# Redesigning a minibinder against a Thiolapillus helix-turn-helix protein

The surface covered by the starting design, a 71-residue minibinder, took in the target's N-terminal segment, neighbouring helices and a hydrophobic patch toward its C-terminus. The target was a helix-turn-helix domain-containing protein from Thiolapillus sp. All structures and binding effects described here were computed, not measured.

Target sequence: MQDKALTPGEIIKKARKSGPTPLSQYEFGQKWGKSQSTICKYENNEADPPGDLLIHCMNIITKESFVAPNIRVVTIDNLIEKTRKVLGSGDRAASRLALMTFLEEIETSTT

Starting binder: MSKLEYELLLLAFAAMPPKKAIELFDYEIKNGKDKKLVKLFKSIDKNAYKKDPEIFVNYLIFNFKLFILSQ

In silico complex, binder last:
Amino acid sequence: MQDKALTPGEIIKKARKSGPTPLSQYEFGQKWGKSQSTICKYENNEADPPGDLLIHCMNIITKESFVAPNIRVVTIDNLIEKTRKVLGSGDRAASRLALMTFLEEIETSTT
Amino acid sequence: MSKLEYELLLLAFAAMPPKKAIELFDYEIKNGKDKKLVKLFKSIDKNAYKKDPEIFVNYLIFNFKLFILSQ
């Protein structure tokens, strides 16, 4: 059960070990111009990784966790189509009202 | 909250300017009724990338995505 956030260091480590051939800290550091000891410090949360490295690692993990047929990224077009398919029947009137109310609350909080 | 409601909230975080997303994050911590989500959000270190709100919001969204997947 994932009930607490991964730290930046855990994200680096998870991404480094992902894929068909997990990389050593040295091998991973070579790709990013960082020494093995620097990667070790990031993974132990002794230093914050650069933002671009963190984003890269998050993208690796996201791609591995979300296979193309099961993509969890929702575009606005996907959301519209899903809403029509799931909520489009007459039996879903209360669900449509709930969704509209939620969207109106978001709109109000952002203006 | 249902899985659909989590996904809608995730979309809201992704669609907002970073400053507004952080305000919503703080609001959910203080006022959220979903104890599992509040626990997740409280576990996120707000001081990480404090001077770079865009990186922090990407980090927040990433962990929220993992949380939704585990539900």

Each trial applied swaps to the best binder so far, called the working design, and was compared with it.

## 1. E7A and L9S

In binder helix 1, Glu7 had no lasting contact, while Leu9 lay against target Phe102. With E7A and L9S, predicted binding came out about equal to that of the starting design, which was retained. The binder shifted and neither new residue engaged the target, suggesting that the leucine contact was dispensable.

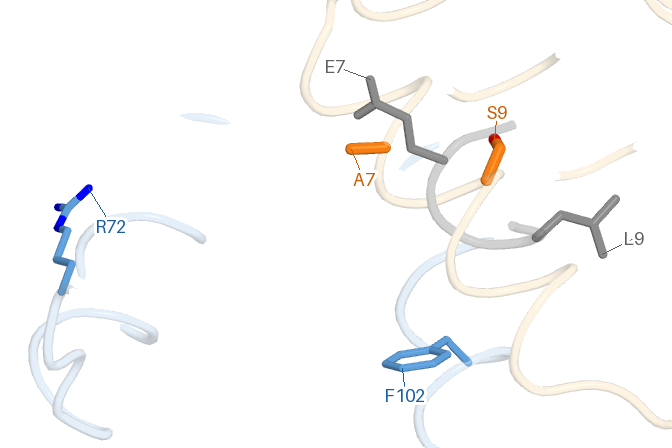
L9S and E7A with target Arg72 and Phe102; old side chains are gray, new ones orange and target residues blue. Here and below, any dashes link polar atoms that lie close in one sampled model; the text follows the consensus of the predictions, so the two can differ.

## 2. L9M and I55V

L9M replaced the same leucine, and I55V shortened a helix 4 residue touching target Gly51 and Ile55. The pair was predicted to be binding-neutral and was not kept. In an altered pose, Met9 grazed target Ala98 and Val55 retained only target Gly51, so slightly less hydrophobic packing seemed tolerable.

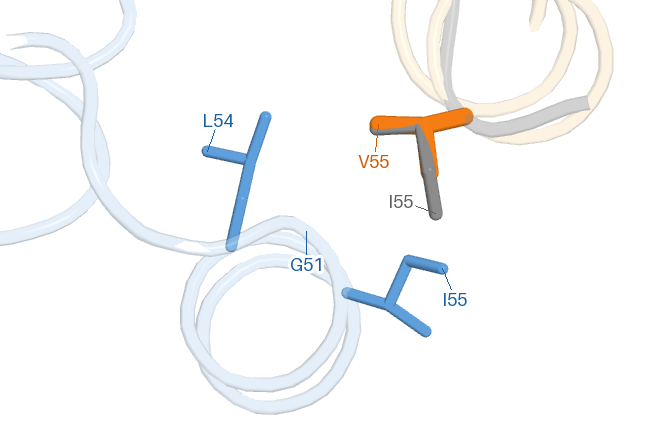
I55V with target Gly51, Leu54 and Ile55, the old binder overlaid on the new pose.

## 3. E7P, L40S and F62Q

E7P changed the unengaged glutamate, L40S a helix 3 leucine against target Lys4 and Ala5, and F62Q a helix 4 ring among target Leu6, Ile11, Met58 and Ile61. Put simply, the binder was predicted to stick far less tightly, and the swaps were dropped. No reliable pose emerged. Making hydrophobic contact residues polar could explain this, as could a proline disrupting helix 1.

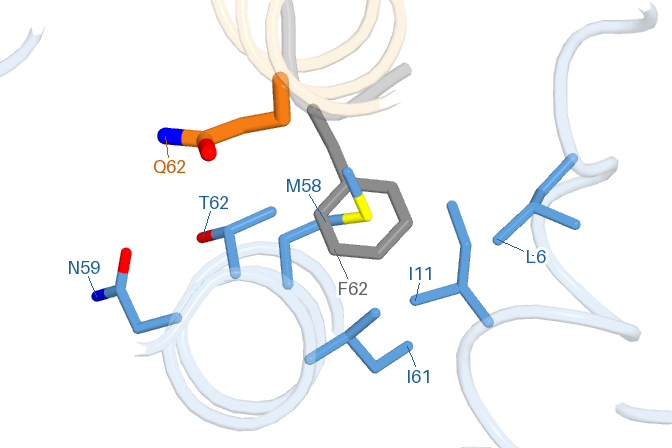
F62Q with target Leu6, Ile11, Met58 and Ile61.

## 4. L40F and A48V

L40F enlarged the leucine beside target Lys4 and Ala5, and A48V a loop alanine that lacked a stable partner. On evaluation, this binder was predicted to bind more strongly and became the working design. Phe40 additionally reached target Asp3, and Val48 met target Pro8. Binder Tyr49 gained a backbone hydrogen bond to target Asp48, and binder Leu4 met target Val86, although binder Lys65 left target Phe66. Both larger side chains plausibly improved coverage of the N-terminal segment, but their contributions were not separated.

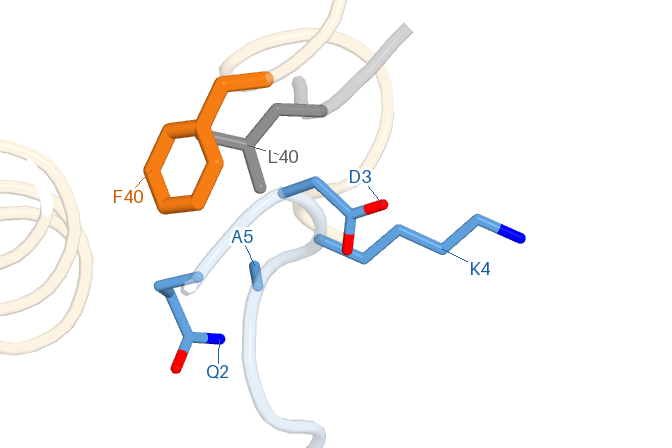
L40F with target Gln2, Asp3, Lys4 and Ala5.

## 5. E5S and F67T

Binder Glu5, in helix 1, brushed target Ser95, and Phe67, in helix 4, brushed target Gln2. With E5S and F67T, predicted binding came out weaker, so neither was kept. Ser5 met target Phe102 and Thr67 met target Gln2 and Lys4, but the binder moved, and its Phe40 lost target Asp3 and Lys4. The new contacts apparently did not repay the disturbance.

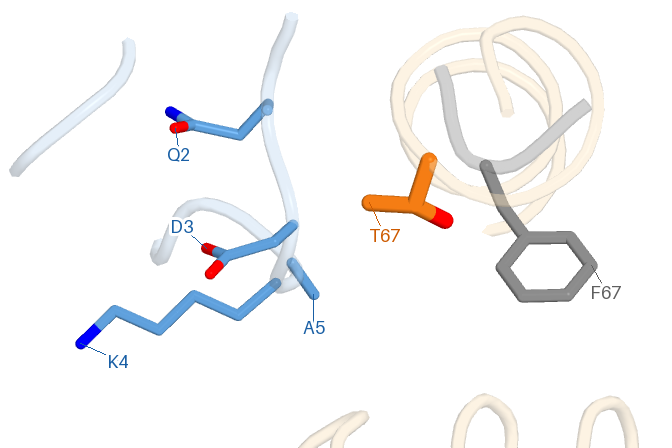
F67T with target Gln2 to Ala5, the old binder overlaid on the new pose.

## 6. M16N, F62L and L69W

M16N replaced a loop methionine against target Ile106, F62L the ring against target Ile11, Met58 and Ile61, and L69W a helix 4 leucine grazing target Ser65. Together they were a large predicted loss for binding and were discarded. Asn16 disengaged, Leu62 kept the ring's partners and Trp69 met target Phe66. As the binder moved, its Tyr49 lost target Pro8 and the hydrogen bond to target Asp48. Leucine may have filled the site less well, although any of these swaps could have been responsible.

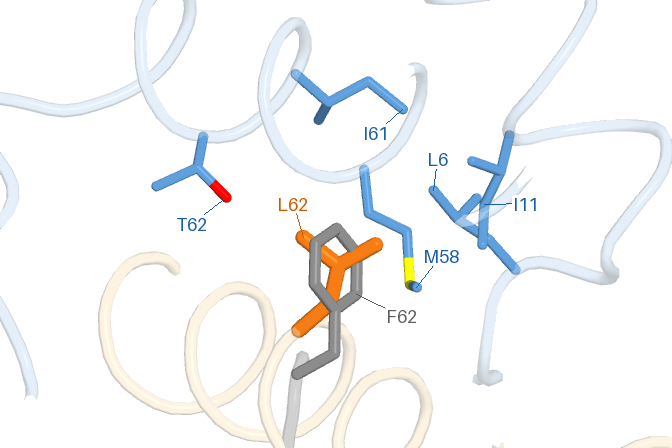
F62L with target Leu6, Ile11, Met58 and Ile61.

## 7. L8M, N63W and L69H

L8M altered a helix 1 contact with target Leu79, and L69H the light touch on target Ser65. N63W replaced a helix 4 asparagine that lay against target Ala5 and hydrogen-bonded to the backbone of target Leu6. The binder was expected to stick far less tightly, and the working design stood. The complex could not be modelled with confidence. One likely cause was the bulky tryptophan, which could hardly reproduce the asparagine's hydrogen-bond geometry.

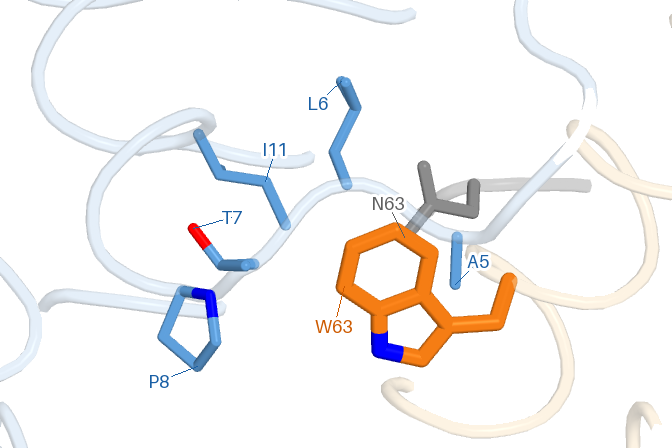
N63W with target Ala5, Leu6, Thr7 and Pro8.

## 8. L60M and L69E

In binder helix 4, Leu60 had no lasting contact and Leu69 only skimmed target Ser65. With L60M and L69E evaluated, the binder was predicted to bind about as strongly as the working design, which remained. Neither new residue engaged the target, consistent with both positions lying outside the main interface.

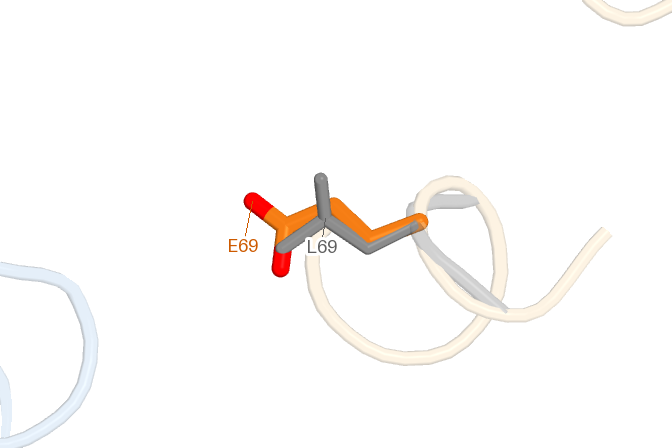
L69E, the old binder overlaid on the new pose, with no target residue near enough to draw.

## 9. L4R and L8Y

In binder helix 1, Leu4 rested against target Val86 and Leu8 against target Leu79. With L4R and L8Y, predicted binding came out stronger, and both were carried forward. Neither Arg4 nor Tyr8 held a stable contact, so the contacts did not explain the improvement, though it suggested that these leucines were unnecessary.

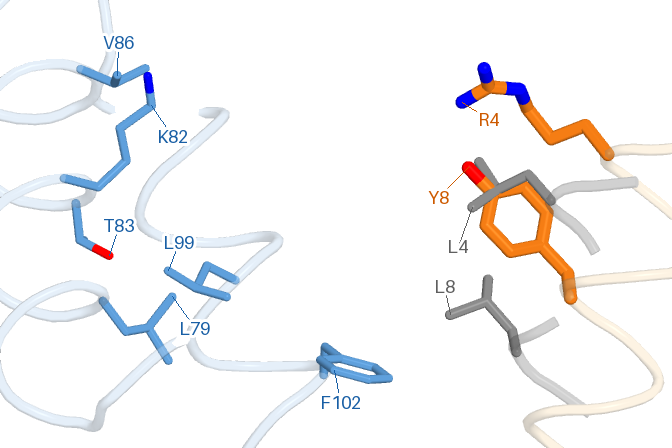
L4R and L8Y with target Leu79, Val86 and Phe102.

## 10. F40I, I55L and N63F

F40I removed the ring along target Asp3 to Ala5, I55L reshaped the contact with target Gly51, and N63F replaced the asparagine bonded to target Leu6. The combination was a large predicted loss for binding and was dropped. No trustworthy pose was found. Phenylalanine's side chain cannot donate the asparagine's hydrogen bond, a plausible cause alongside the reduced surface at binder position 40.

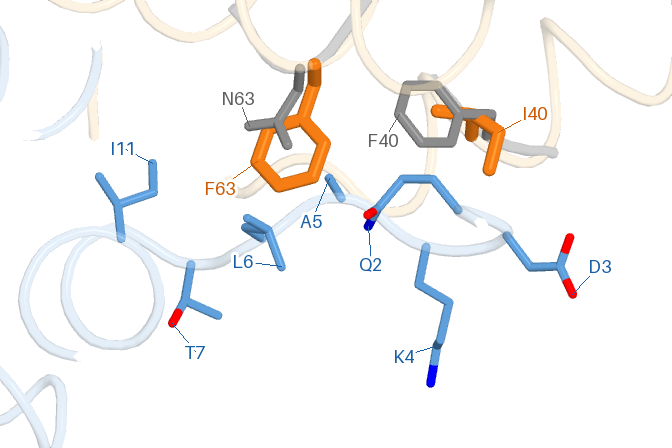
N63F and F40I with target Gln2 to Thr7, the variant overlaid on the earlier design's pose.

## 11. N58A and L69E

In binder helix 4, Asn58 grazed target Ile55 and Met58, while Leu69 now lay against target Phe66. Put simply, N58A and L69E left the binder predicted to stick much as before, and were not adopted here. The binder repositioned, with Ala58 brushing target Met58, Phe66, Val67 and Pro69, and Glu69 disengaged. New contacts from binder Val57 to target Pro69 and binder Phe62 to target Phe66 may have offset the leucine's removal.

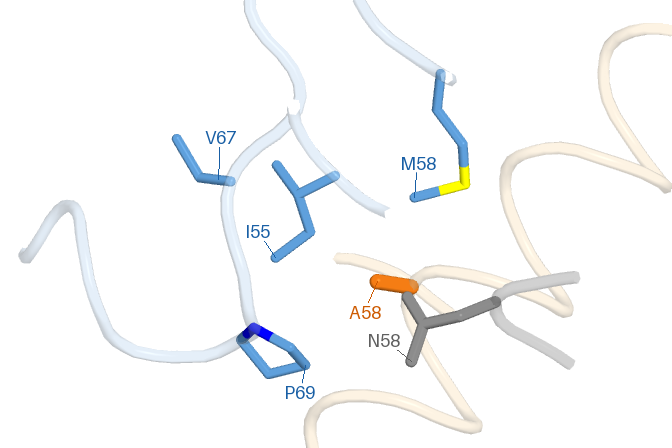
N58A with target Ile55, Met58, Val67 and Pro69.

## 12. Y8K, N58A and L69E

Y8K, at a helix 1 tyrosine without a stable partner, joined N58A and L69E, whose original residues touched target Ile55, Met58 and Phe66. This binder was predicted to bind more strongly and became the working design. In a changed pose, Ala58 skimmed target Met58 and Ile71, while Lys8 and Glu69 held no lasting contact. Comparison with trial 11 pointed to Y8K, at least in this combination, although the contacts did not reveal why.

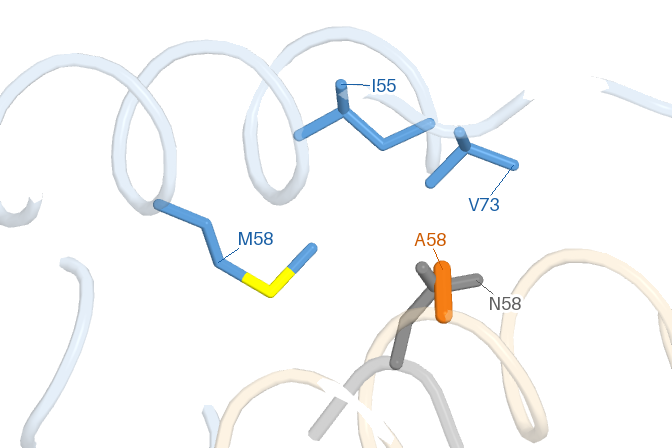
N58A with target Ile55, Met58 and Val73.

## 13. F40Y and E54R

Binder Phe40 now spanned target Gln2 to Ala5, whereas Glu54, in helix 4, was unengaged. With F40Y and E54R, predicted binding came out about equal, and the working design stood. Tyr40 kept target Asp3 to Ala5, and Arg54 grazed target Asn70, while binder Leu66 and Ser70 lost target Gln2 and Met1, respectively. The similarly sized ring probably preserved the packing that mattered.

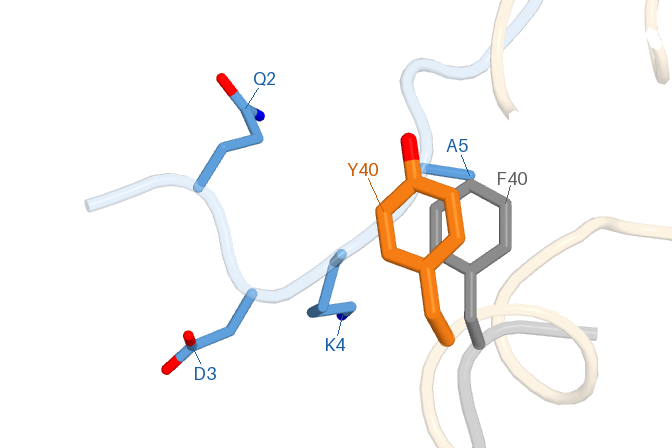
F40Y with target Gln2, Asp3, Lys4 and Ala5.

## 14. S43D and F62M

S43D replaced a helix 3 serine that touched target Lys4 and hydrogen-bonded to the backbone of target Ala5. F62M replaced the ring among target Leu6, Ile11, Met58, Ile61 and Thr62. The pair was a large predicted loss for binding and was discarded. The binder moved; Asp43 kept the hydrogen bond, but Met62 lost target Leu6 and Ile61. A flexible chain probably filled this hydrophobic site less well than a ring, though the added charge may also have contributed.

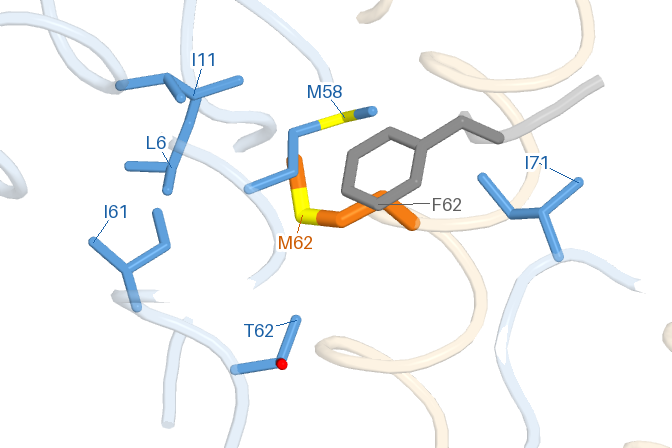
F62M with target Leu6, Ile11, Met58, Ile61 and Thr62.

## 15. F40W and A58Y

F40W enlarged the ring along target Gln2 to Ala5, and A58Y the alanine skimming target Met58 and Ile71. The binder was expected to stick less tightly, so neither was kept. Tyr58 met target Ile55, but Trp40 retained only target Lys4 and Ala5. The displaced binder also lost contacts from its Phe62, Leu66 and Ser70, suggesting that the added bulk unseated helix 4.

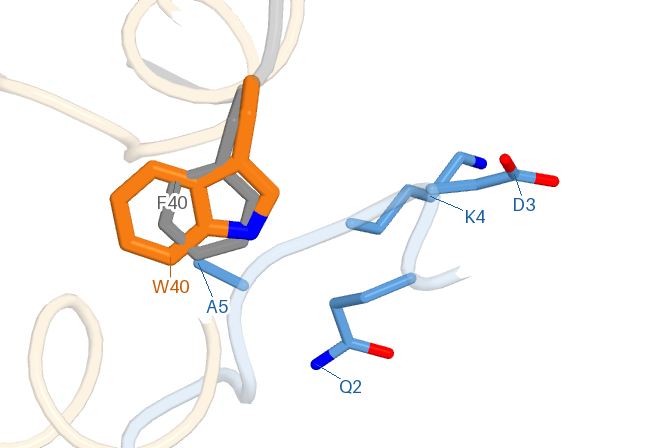
F40W with target Gln2 to Ala5, the old binder overlaid on the new pose.

## 16. V48W, L66V and E69K

V48W enlarged the loop valine against target Pro8 and Asp48, L66V shortened a helix 4 leucine against target Gln2 and Leu6, and E69K reversed an unengaged charge. On evaluation, this binder was predicted to bind far more weakly and was set aside. In a new pose, Trp48 touched target Pro8, Pro49 and Leu54, Val66 disengaged and Lys69 brushed target Ser65. Binder Lys51 gained a salt bridge to target Asp48, but binder Tyr49 lost target Pro8 and Asp48, hydrogen bond included. Tryptophan may have crowded its neighbour, compounding the loss of the leucine.

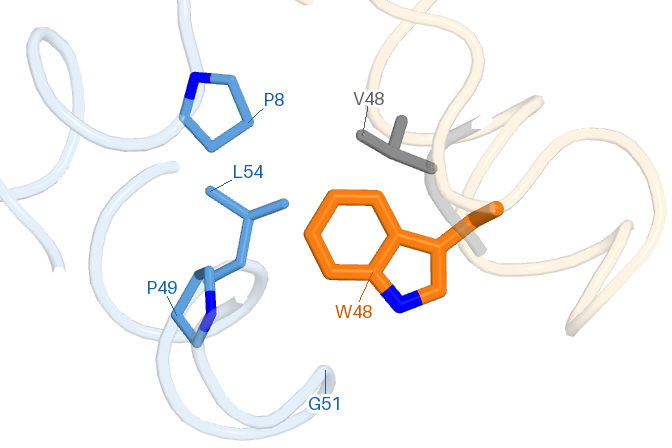
V48W with target Pro8, Pro49, Gly51 and Leu54, the old binder overlaid on the new pose.

## What the predictions favored

The best design came from trial 12 and differed from the start by L4R, L8K, L40F, A48V, N58A and L69E. Its interface was modelled confidently, and its predicted binding was far stronger than the starting design's.

Final binder: MSKREYEKLLLAFAAMPPKKAIELFDYEIKNGKDKKLVKFFKSIDKNVYKKDPEIFVAYLIFNFKLFIESQ

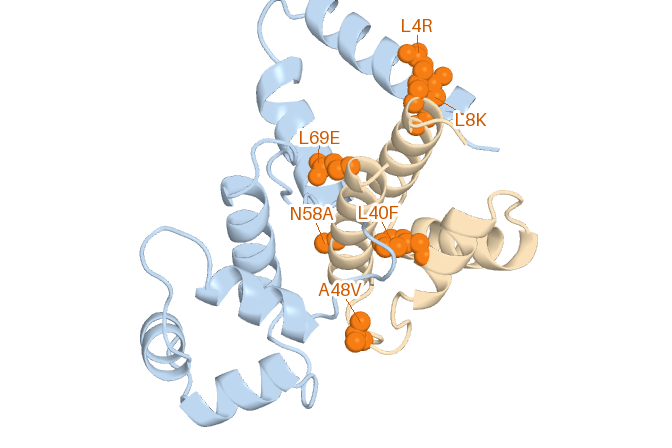
The final complex, with the target pale blue, the binder pale orange and side chains that differ from the start as orange spheres.

The predictions favored a binder that held the target's N-terminal segment and adjoining hydrophobic site. Along that segment, this meant phenylalanine or tyrosine at binder position 40, supported by binder Ile44, Leu66 and Ser70, with binder Ser43, Tyr59 and Asn63 hydrogen-bonding to the backbone of target Ala5 and Leu6. Binder Phe62 supplied a ring among target Leu6, Ile11, Met58, Ile61 and Thr62. Nearby, a modest hydrophobic residue at binder position 48 covered target Pro8, and binder Tyr49 hydrogen-bonded to target Asp48 and Pro49. Binder helix 1 needed no lasting contact and accepted positive charges at positions 4 and 8.

The changes to avoid were replacing binder Phe62, exchanging binder Asn63 for an aromatic residue, and putting tryptophan at binder position 40 or 48 or a smaller side chain at 40. Each was tested only alongside other swaps, so these cautions remained inferences.